Engineer: The surface this nanobody covers is a patch of helices, mixing hydrophobic and acidic side chains, beside a proline-rich loop. It belongs to a DRBM domain-containing protein from Daphnia.

The target sequence is MAQVSLREPSSAKQEKTFVSVFHELCQKFEFGVAKYSFVAEQGDPQYLTFLMNLTVDILGITVEGIGLTKMQAKHDAAYKMMFQIRETYRAGGTLNTVPRVKLVNCCEWLEKLGTLKEDIPKPPTEPTLNPSGVLLEWRQTTHRPLPEYRVVRKSGPSHSKTYFMTCKLSERVTEGVGKSKKAAKNDAAEKMLQILVDEEL

The starting nanobody is QVQLVESGGGLVRTGGSLRLSCAASGSGVVILVNKWYRQAPGLQREWIATIALGRKRKYASSVEGRFTGSRENEETVYLYLNNLEPEDTAVYYCEVTVLETRESYWGQGTQVTVSS

Predicted starting complex, target first:
């Protein structure tokens, strides 16, 4: 069986673990002692996961690390803590009484190390779901009866009406609401799709 | 009739990212429910994510906040794996339930290996 090597096996520069990096971070920026505590093991005996809490009092944060071993859970907690610190910084937030300048310096130090991923890769913009179109195309391509839509109620002032529509598909009926017939139709169709989804869960 | 093609696995360092892809082929295919599983050596297959048509997304606690599912279109789904750790090393499997048949289909699996 072929083995894939991730890096040069004899690299002189060892990569630091997340626990080690977080320890250095706490030391450098005077965040005090990182408190790791075992919480639980979960799952079937053949497949156990371990939960580990990491608390840093001055930051006012507790995170939960998860892993297939206690050590892996500890590393996950350390990563999540550093990620939380960075995301709080990026969102313009605060961490308890930590001065903003210290938070900025901490995050700049983390960035220079390259320990955290730059960002979660942005998914492509998801296409707008057209629920009524999905149902229609499905029934047409399978040669089955089409969904039936009816306006059952209108309410509100004439310039701001709210429409209520039903979607009937075999024994299933949903009701959608919207500020136009089209919006109410798609709302009913989306609820119908959710019924179909739930039947498969 | 319906074929699933999984891709995007590979080798990555701790803290790295990968995007797994699962594409269904076939006439009129609409993925109603997509589920992702993984299996580490010697362990049982573990459910990790559900990406349903519409907005419903669910994740196992072990991956929540790090993994994100999305849809490209009716036939293709992605799983974005971020902040990867060595314990994420596993074969990842895509399962889809197709609206047309209401049946489930499985991909062949794609290896993800995370080094320290």
């Amino acid at each position: 069986m072929a083995q894939v090597s991730l890096r040069e096996p004899s690299s002189a520069k060892q990569e630091k673990t997340f626990v080690s990096v977080f320890h250095e971070l706490c030391q450098k920026f005077e965040f005090g002692v990182a408190k790791y505590s075992f919480v639980a093991e979960q799952g079937d005996p053949q497949y156990l996961t371990f939960l580990m809490n990491l608390t840093v009092d001055i930051l006012g944060i507790t995170v939960e690390g998860i892993g297939l071993t206690k050590m892996q859970a500890k590393h996950d907690a350390a990563y999540k803590m550093m990620f939380q610190i960075r995301e709080t910084y990026r969102a313009g937030g605060t961490l308890n009484t930590v001065p903003r300048v210290k938070l900025v310096n901490c995050c700049e130090w983390l960035e220079k190390l390259g320990t955290l991923k730059e960002d979660i890769p942005k998914p492509p913009t998801e296409p707008t779901l057209n629920p009524s179109g999905v149902l229609l195309e499905w029934r047409q391509t399978t040669h089955r009866p089409l969904p039936e839509y009816r306006v059952v109620r209108k309410s509100g002032p004439s310039h701001s009406k709210t429409y209520f529509m039903t979607c009937k598909l075999s024994e299933r009926v949903t009701e959608g609401v919207g500020k136009s017939k089209k919006a109410a139709k798609n709302d009913a169709a989306e609820k119908m799709l959710q019924i179909l989804v739930d039947e498969e869960l | 009739q319906v074929q699933l093609v999984e891709s995007g696995g590979g080798l990555v360092r701790t803290g790295g990212s990968l995007r797994l892809s699962c594409a269904a082929s076939g006439s009129g295919v609409v993925i109603l429910v997509n589920k992702w599983y993984r299996q580490a050596p010697g362990l049982q297959r573990e459910w990790i994510a559900t990406i349903a048509l519409g907005r419903k997304r669910k994740y196992a606690s072990s991956v929540e906040g790090r993994f994100t599912g999305s849809r490209e279109n009716e036939e293709t789904v992605y799983l974005y794996l971020n902040n990867l750790e060595p314990e994420d090393t596993a074969v990842y499997y895509c399962e889809v339930t197709v609206l047309e048949t209401r049946e489930s289909y499985w991909g062949q699996g794609t290896q993800v290996t995370v080094s320290s």

Where does it sit?

Analyst: CDR1 and CDR2 cover the target's V134, L193, L196 and V197, CDR3 reaches W138, E199 and E200, and the framework meets the loop. Numbering is sequential along each chain, with no antibody scheme, so residues above 116 are always the target's. None of these binders has been made or assayed, and every structure and outcome is computed.

Engineer: Each trial mutates the best binder so far, the parent sequence. What does V30L+K56Y do?

Analyst: It scores below the parent sequence. V30 in CDR1 rests on the target's V134, and K56 in CDR2 forms a salt bridge with D198. One mutation adds bulk and the other removes a charge, but the variant has no reliable pose to show which matters.

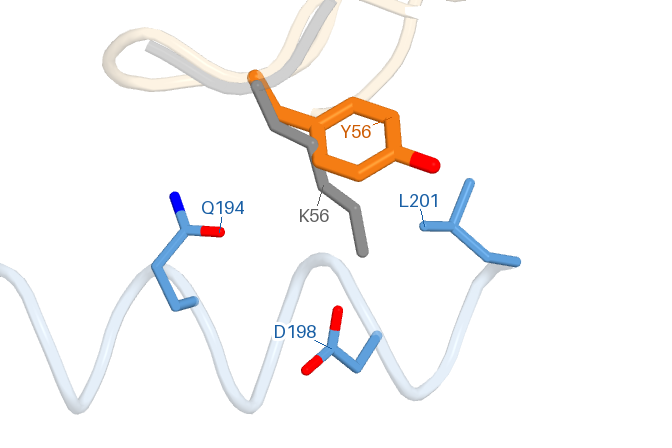
K56Y overlaid on the earlier pose near Q194, D198 and L201, with the old side chain gray, the new one orange and target residues blue. In every panel, a dashed line is a polar contact in that particular model; some don't hold up in repeat predictions, and the text doesn't count them.

Engineer: What about G54T, in CDR2?

Analyst: This is expected to be a much stronger binder. Glycine only grazes the target's L129 and Q194. In a shifted pose, threonine lies against L193 and Q194 and hydrogen-bonds to Q194. Its methyl and hydroxyl groups seem to suit a spot that is part hydrophobic and part polar. T54 joins the parent sequence.

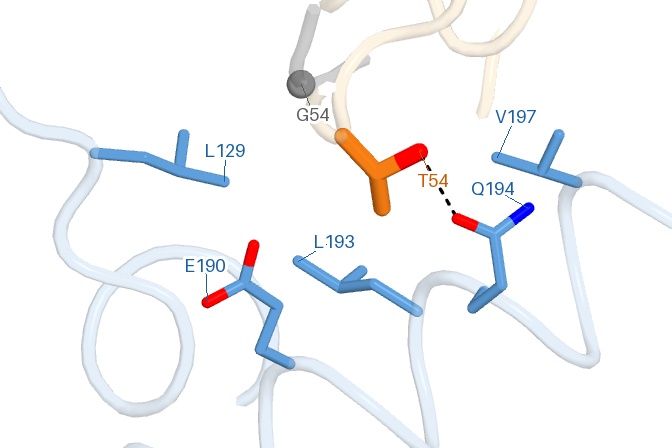
G54T among the target's L129, E190, L193, Q194 and V197.

Engineer: And L32Y, in CDR1?

Analyst: It scores far below the parent sequence. L32 sits on the target's L196 and V197, and with tyrosine no dependable pose emerges. A larger ring with a polar tip may fit this hydrophobic spot poorly.

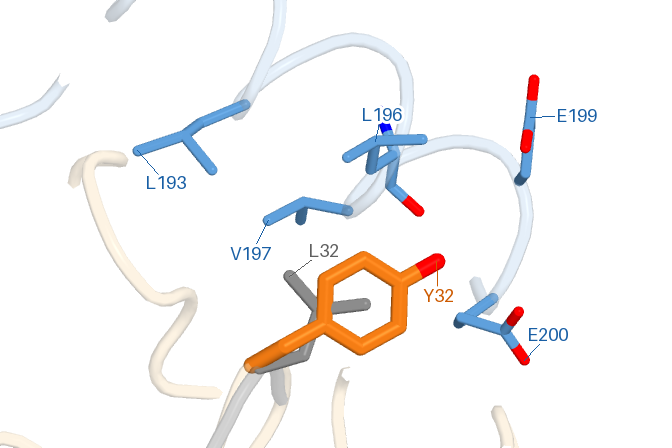
L32Y overlaid on the earlier pose beside L193, L196, V197 and E200.

Engineer: How does L53W+K56V fare?

Analyst: A much weaker binder is expected. L53 in CDR2 nestles against the target's L129 and L193, while K56 now touches Q194 and L201 as well as pairing with D198. Tryptophan could crowd the first site and valine could fall short of the second, but the pose is too uncertain to tell.

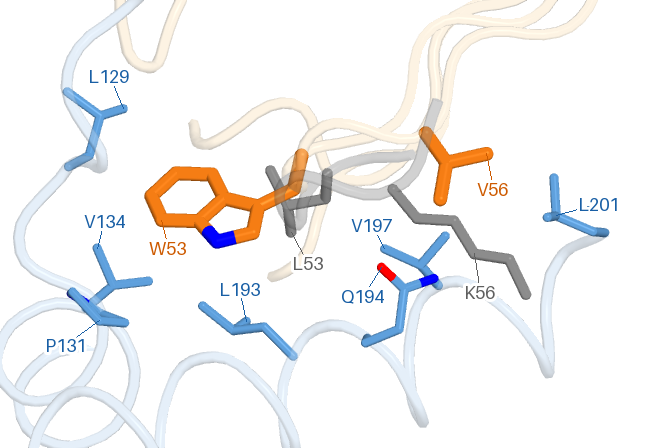
L53W+K56V near the target's L129, L193, Q194 and L201.

Engineer: What happens with T54F+R102K?

Analyst: The pair scores far below the parent sequence. F54 spreads over the target's L129, E190, L193, Q194 and V197 but cannot make threonine's hydrogen bond. In CDR3, K102 loses arginine's salt bridges to E199 and E200 while staying near the positive R172. The pose shifts, adding some contacts but pulling the binder's L32 off L196, and V33 and A52 off V197. Either mutation could be responsible.

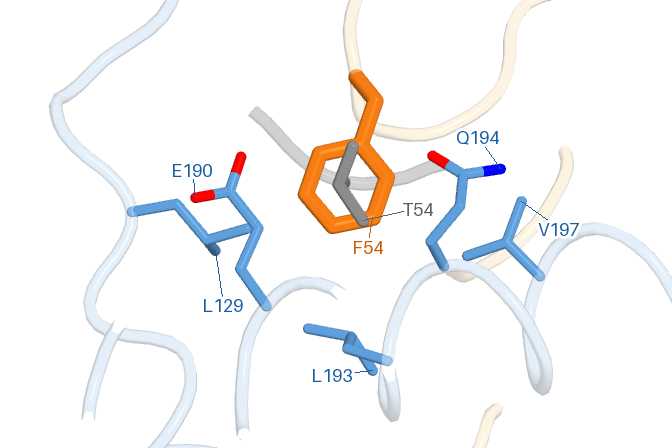
T54F against the target's L129, E190, L193, Q194 and V197.

Engineer: What does L99R do in CDR3?

Analyst: It is expected to be a far weaker binder, and it has no trustworthy pose. L99 leans on the target's W138. Arginine can stack on tryptophan, but here a long, charged side chain apparently cannot replace leucine's compact hydrophobic surface.

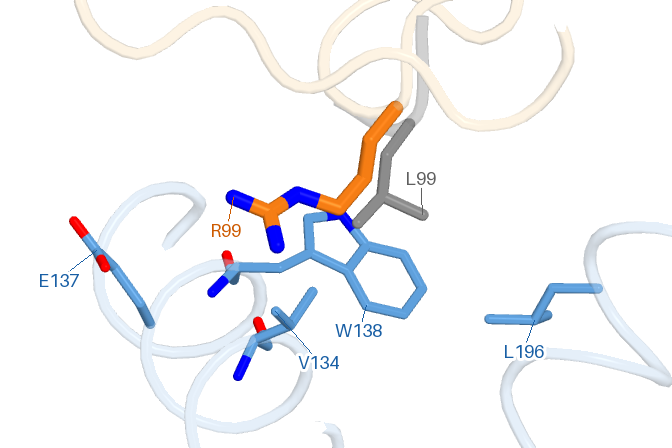
L99R overlaid on the earlier pose near V134, E137, W138 and L196.

Engineer: And L53D+L99M?

Analyst: That scores far below the parent sequence, again without a clear pose. Aspartate brings a charge to where leucine meets the target's L129 and L193, and methionine offers W138 a more flexible partner. This trial cannot separate the two effects.

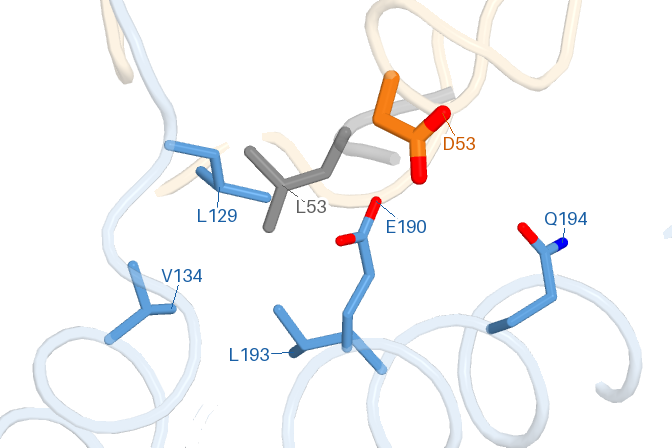
L53D from the double mutant, overlaid on the earlier pose near L129, E190 and L193.

Engineer: What does L53D do alone?

Analyst: It too is expected to be a much weaker binder, with no settled pose. Burying a carboxylate against the target's L129 and L193 would strip away its water without supplying a partner. This mutation suffices to explain the previous result, so L99M remains unjudged.

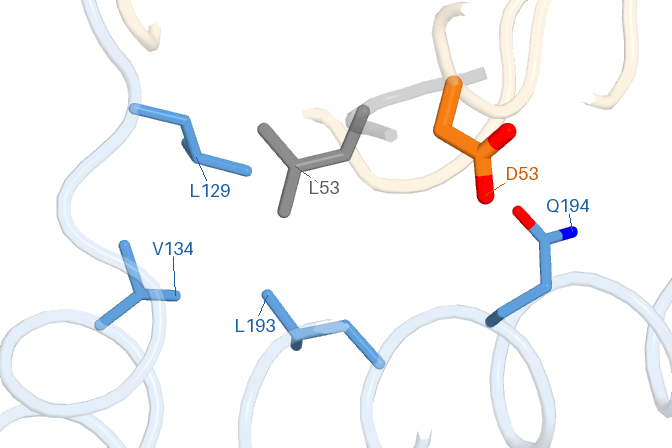
L53D alone, overlaid on the earlier pose near L129, V134, L193 and Q194.

Engineer: How about E100P+R102K, both in CDR3?

Analyst: The variant scores below the parent sequence. E100 only brushes the target's W138, whereas P100 hydrogen-bonds to it through the backbone and touches T141. K102 keeps the salt bridges to E199 and E200 but loses arginine's packing on E200. The pose shifts, and the binder's L11 and S115 meet the target's A91, outside the main site. These contacts don't clearly explain the drop.

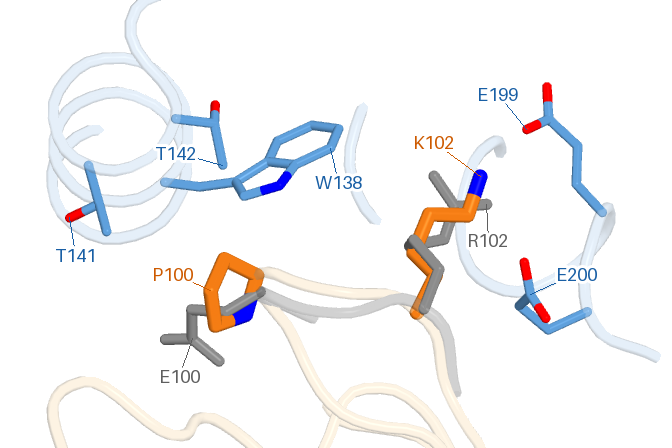
E100P+R102K near W138, T141, E199 and E200, with the old binder overlaid on the new pose.

Engineer: What comes of L32I+L53V?

Analyst: It scores far below the parent sequence. As the binder shifts, I32 trades the target's L196 and V197 for W138 and L201, and V53 only skims L129 and L193. The binder's T54 and R55 gain contact with E190, but A52 leaves V197. Both new residues are hydrophobic, so shape probably matters at one or both positions.

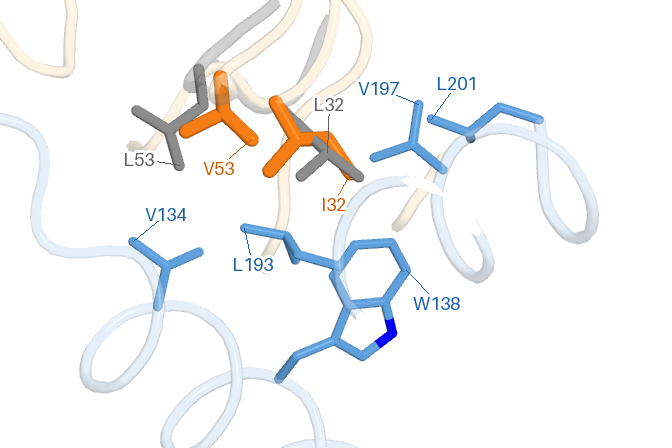
L32I+L53V near V134, W138, L193, V197 and L201, with the old binder overlaid on the new pose.

Engineer: And V33I+R102V?

Analyst: This is expected to be a far weaker binder. V33 in CDR1 touches the target's V197 and L201, and in the shifted pose isoleucine exchanges V197 for E200. V102 still touches E200 but cannot form salt bridges, and the framework's R71 comes off L129. The lost charge pairs are a plausible cause, though neither mutation is isolated.

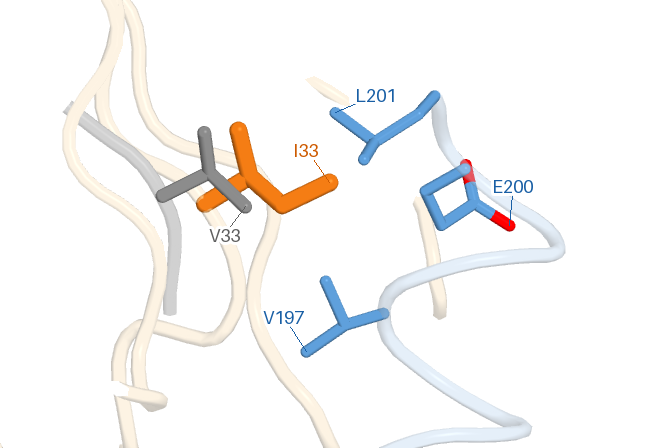
V33I beside the target's V197, E200 and L201.

Engineer: What does G28N+K56Y give?

Analyst: It scores above the parent sequence and replaces it. In CDR1, G28 has no steady contact, and N28 just brushes the target's E137 and T141. Y56 gives up the D198 salt bridge and the Q194 contact but lies against L201, a reasonable partner for an aromatic ring. The pose shifts, so the binder's V33 leaves L201 and R102 gains a hydrogen bond to the backbone of L196. K56Y also appears in the first trial, but alongside V30L and without T54.

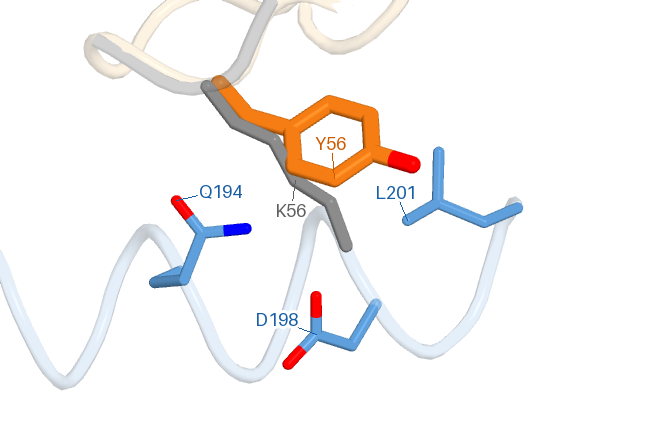
K56Y near the target's Q194, D198 and L201.

Engineer: What if N28G restores the glycine?

Analyst: It scores about level with the parent sequence, although the pose moves and the faint contacts with the target's E137 and T141 disappear. That points to K56Y as the source of the previous gain. The parent sequence keeps N28.

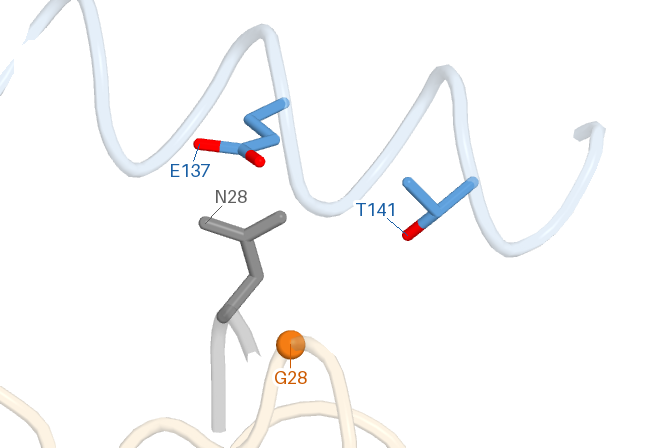
N28G near the target's E137 and T141.

Engineer: And R55K, in CDR2?

Analyst: Predicted binding is essentially unchanged. Both side chains are positive and make only glancing contact with the target's E190, so little seems to depend on the choice. R55 stays.

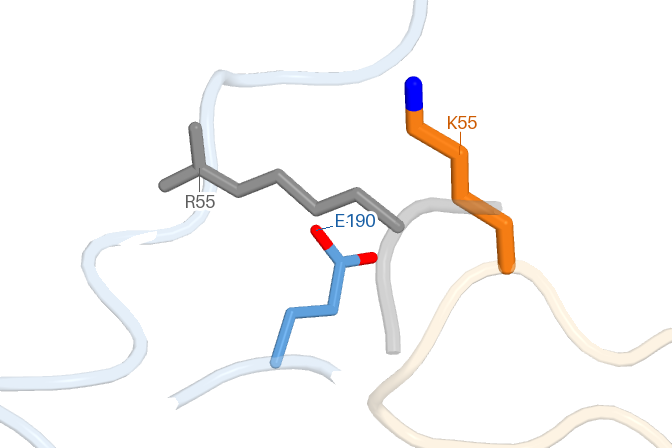
R55K beside the target's E190.

Engineer: How does R102F fare?

Analyst: A much weaker binder is expected, and no convincing pose forms. Although it sits near the target's positive R172, arginine pairs with E199 and E200 and hydrogen-bonds to the backbone of L196. Phenylalanine's side chain can do neither, which likely outweighs any relief from repulsion.

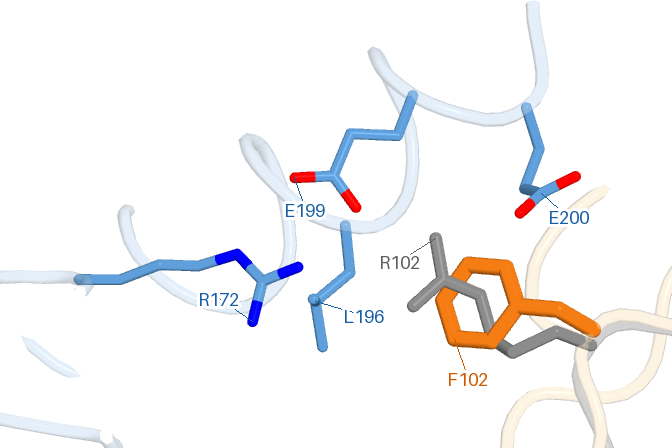
R102F overlaid on the earlier pose near R172, L196, E199 and E200.

Engineer: What about K35G+Y56G?

Analyst: Together they score far below the parent sequence. K35 in CDR1 lightly touches the target's E200 and L201, Y56 rests on L201, and neither glycine holds a contact. The pose shifts and the binder's R102 loses its bond to L196. Uncovering L201 may hurt, as may a more flexible backbone, but the blame cannot be divided.

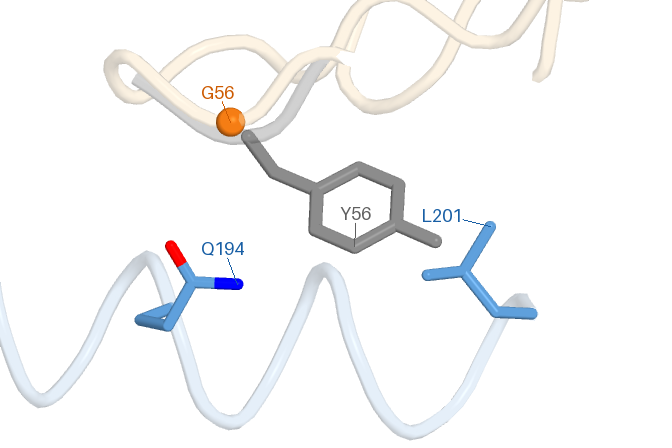
Y56G near the target's Q194 and L201.

Engineer: And L99G?

Analyst: It scores far below the parent sequence and yields no reliable pose. Glycine removes the side chain that covers the target's W138. Together with L99R, this suggests that the position needs a hydrophobic side chain.

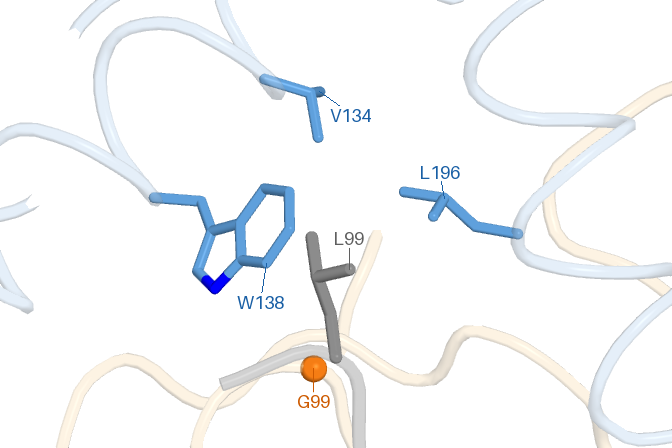
L99G overlaid on the earlier pose near V134, W138 and L196.

Engineer: Which design comes out best overall?

Analyst: The one carrying G28N+G54T+K56Y. It is expected to be a much stronger binder than the starting nanobody, though confidence in its modelled interface is only moderate.

Its sequence is QVQLVESGGGLVRTGGSLRLSCAASGSNVVILVNKWYRQAPGLQREWIATIALTRYRKYASSVEGRFTGSRENEETVYLYLNNLEPEDTAVYYCEVTVLETRESYWGQGTQVTVSS

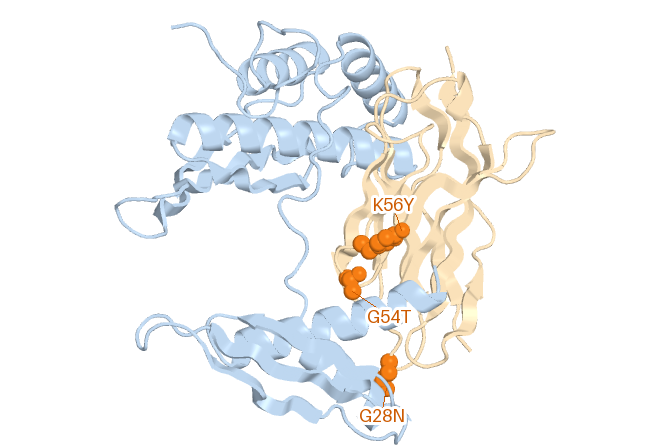
The final complex, with the target pale blue, the binder pale orange and the side chains changed by G28N+G54T+K56Y as orange spheres.

Engineer: So what does this target want from a binder?

Analyst: The predictions favor leucines at the hydrophobic contacts: the binder's L32 on L196 and V197, L53 on L129 and L193, and L99 on W138. V33 and A52 also cover V197. Around these, they favor a small hydrogen-bonding threonine at 54 for Q194, a tyrosine at 56 for L201, and an arginine at 102 for E199 and E200. The binder's R57, T68, R71 and Y80 hold the target's loop, though no trial varies them, while positions 28 and 55 tolerate the swaps tried.

They argue against charge at 53 or 99, tyrosine at 32, glycine at 99 and phenylalanine at 102. Even conservative swaps at 32, 33, 53 and 102 deserve caution, although the evidence there comes only from paired mutations.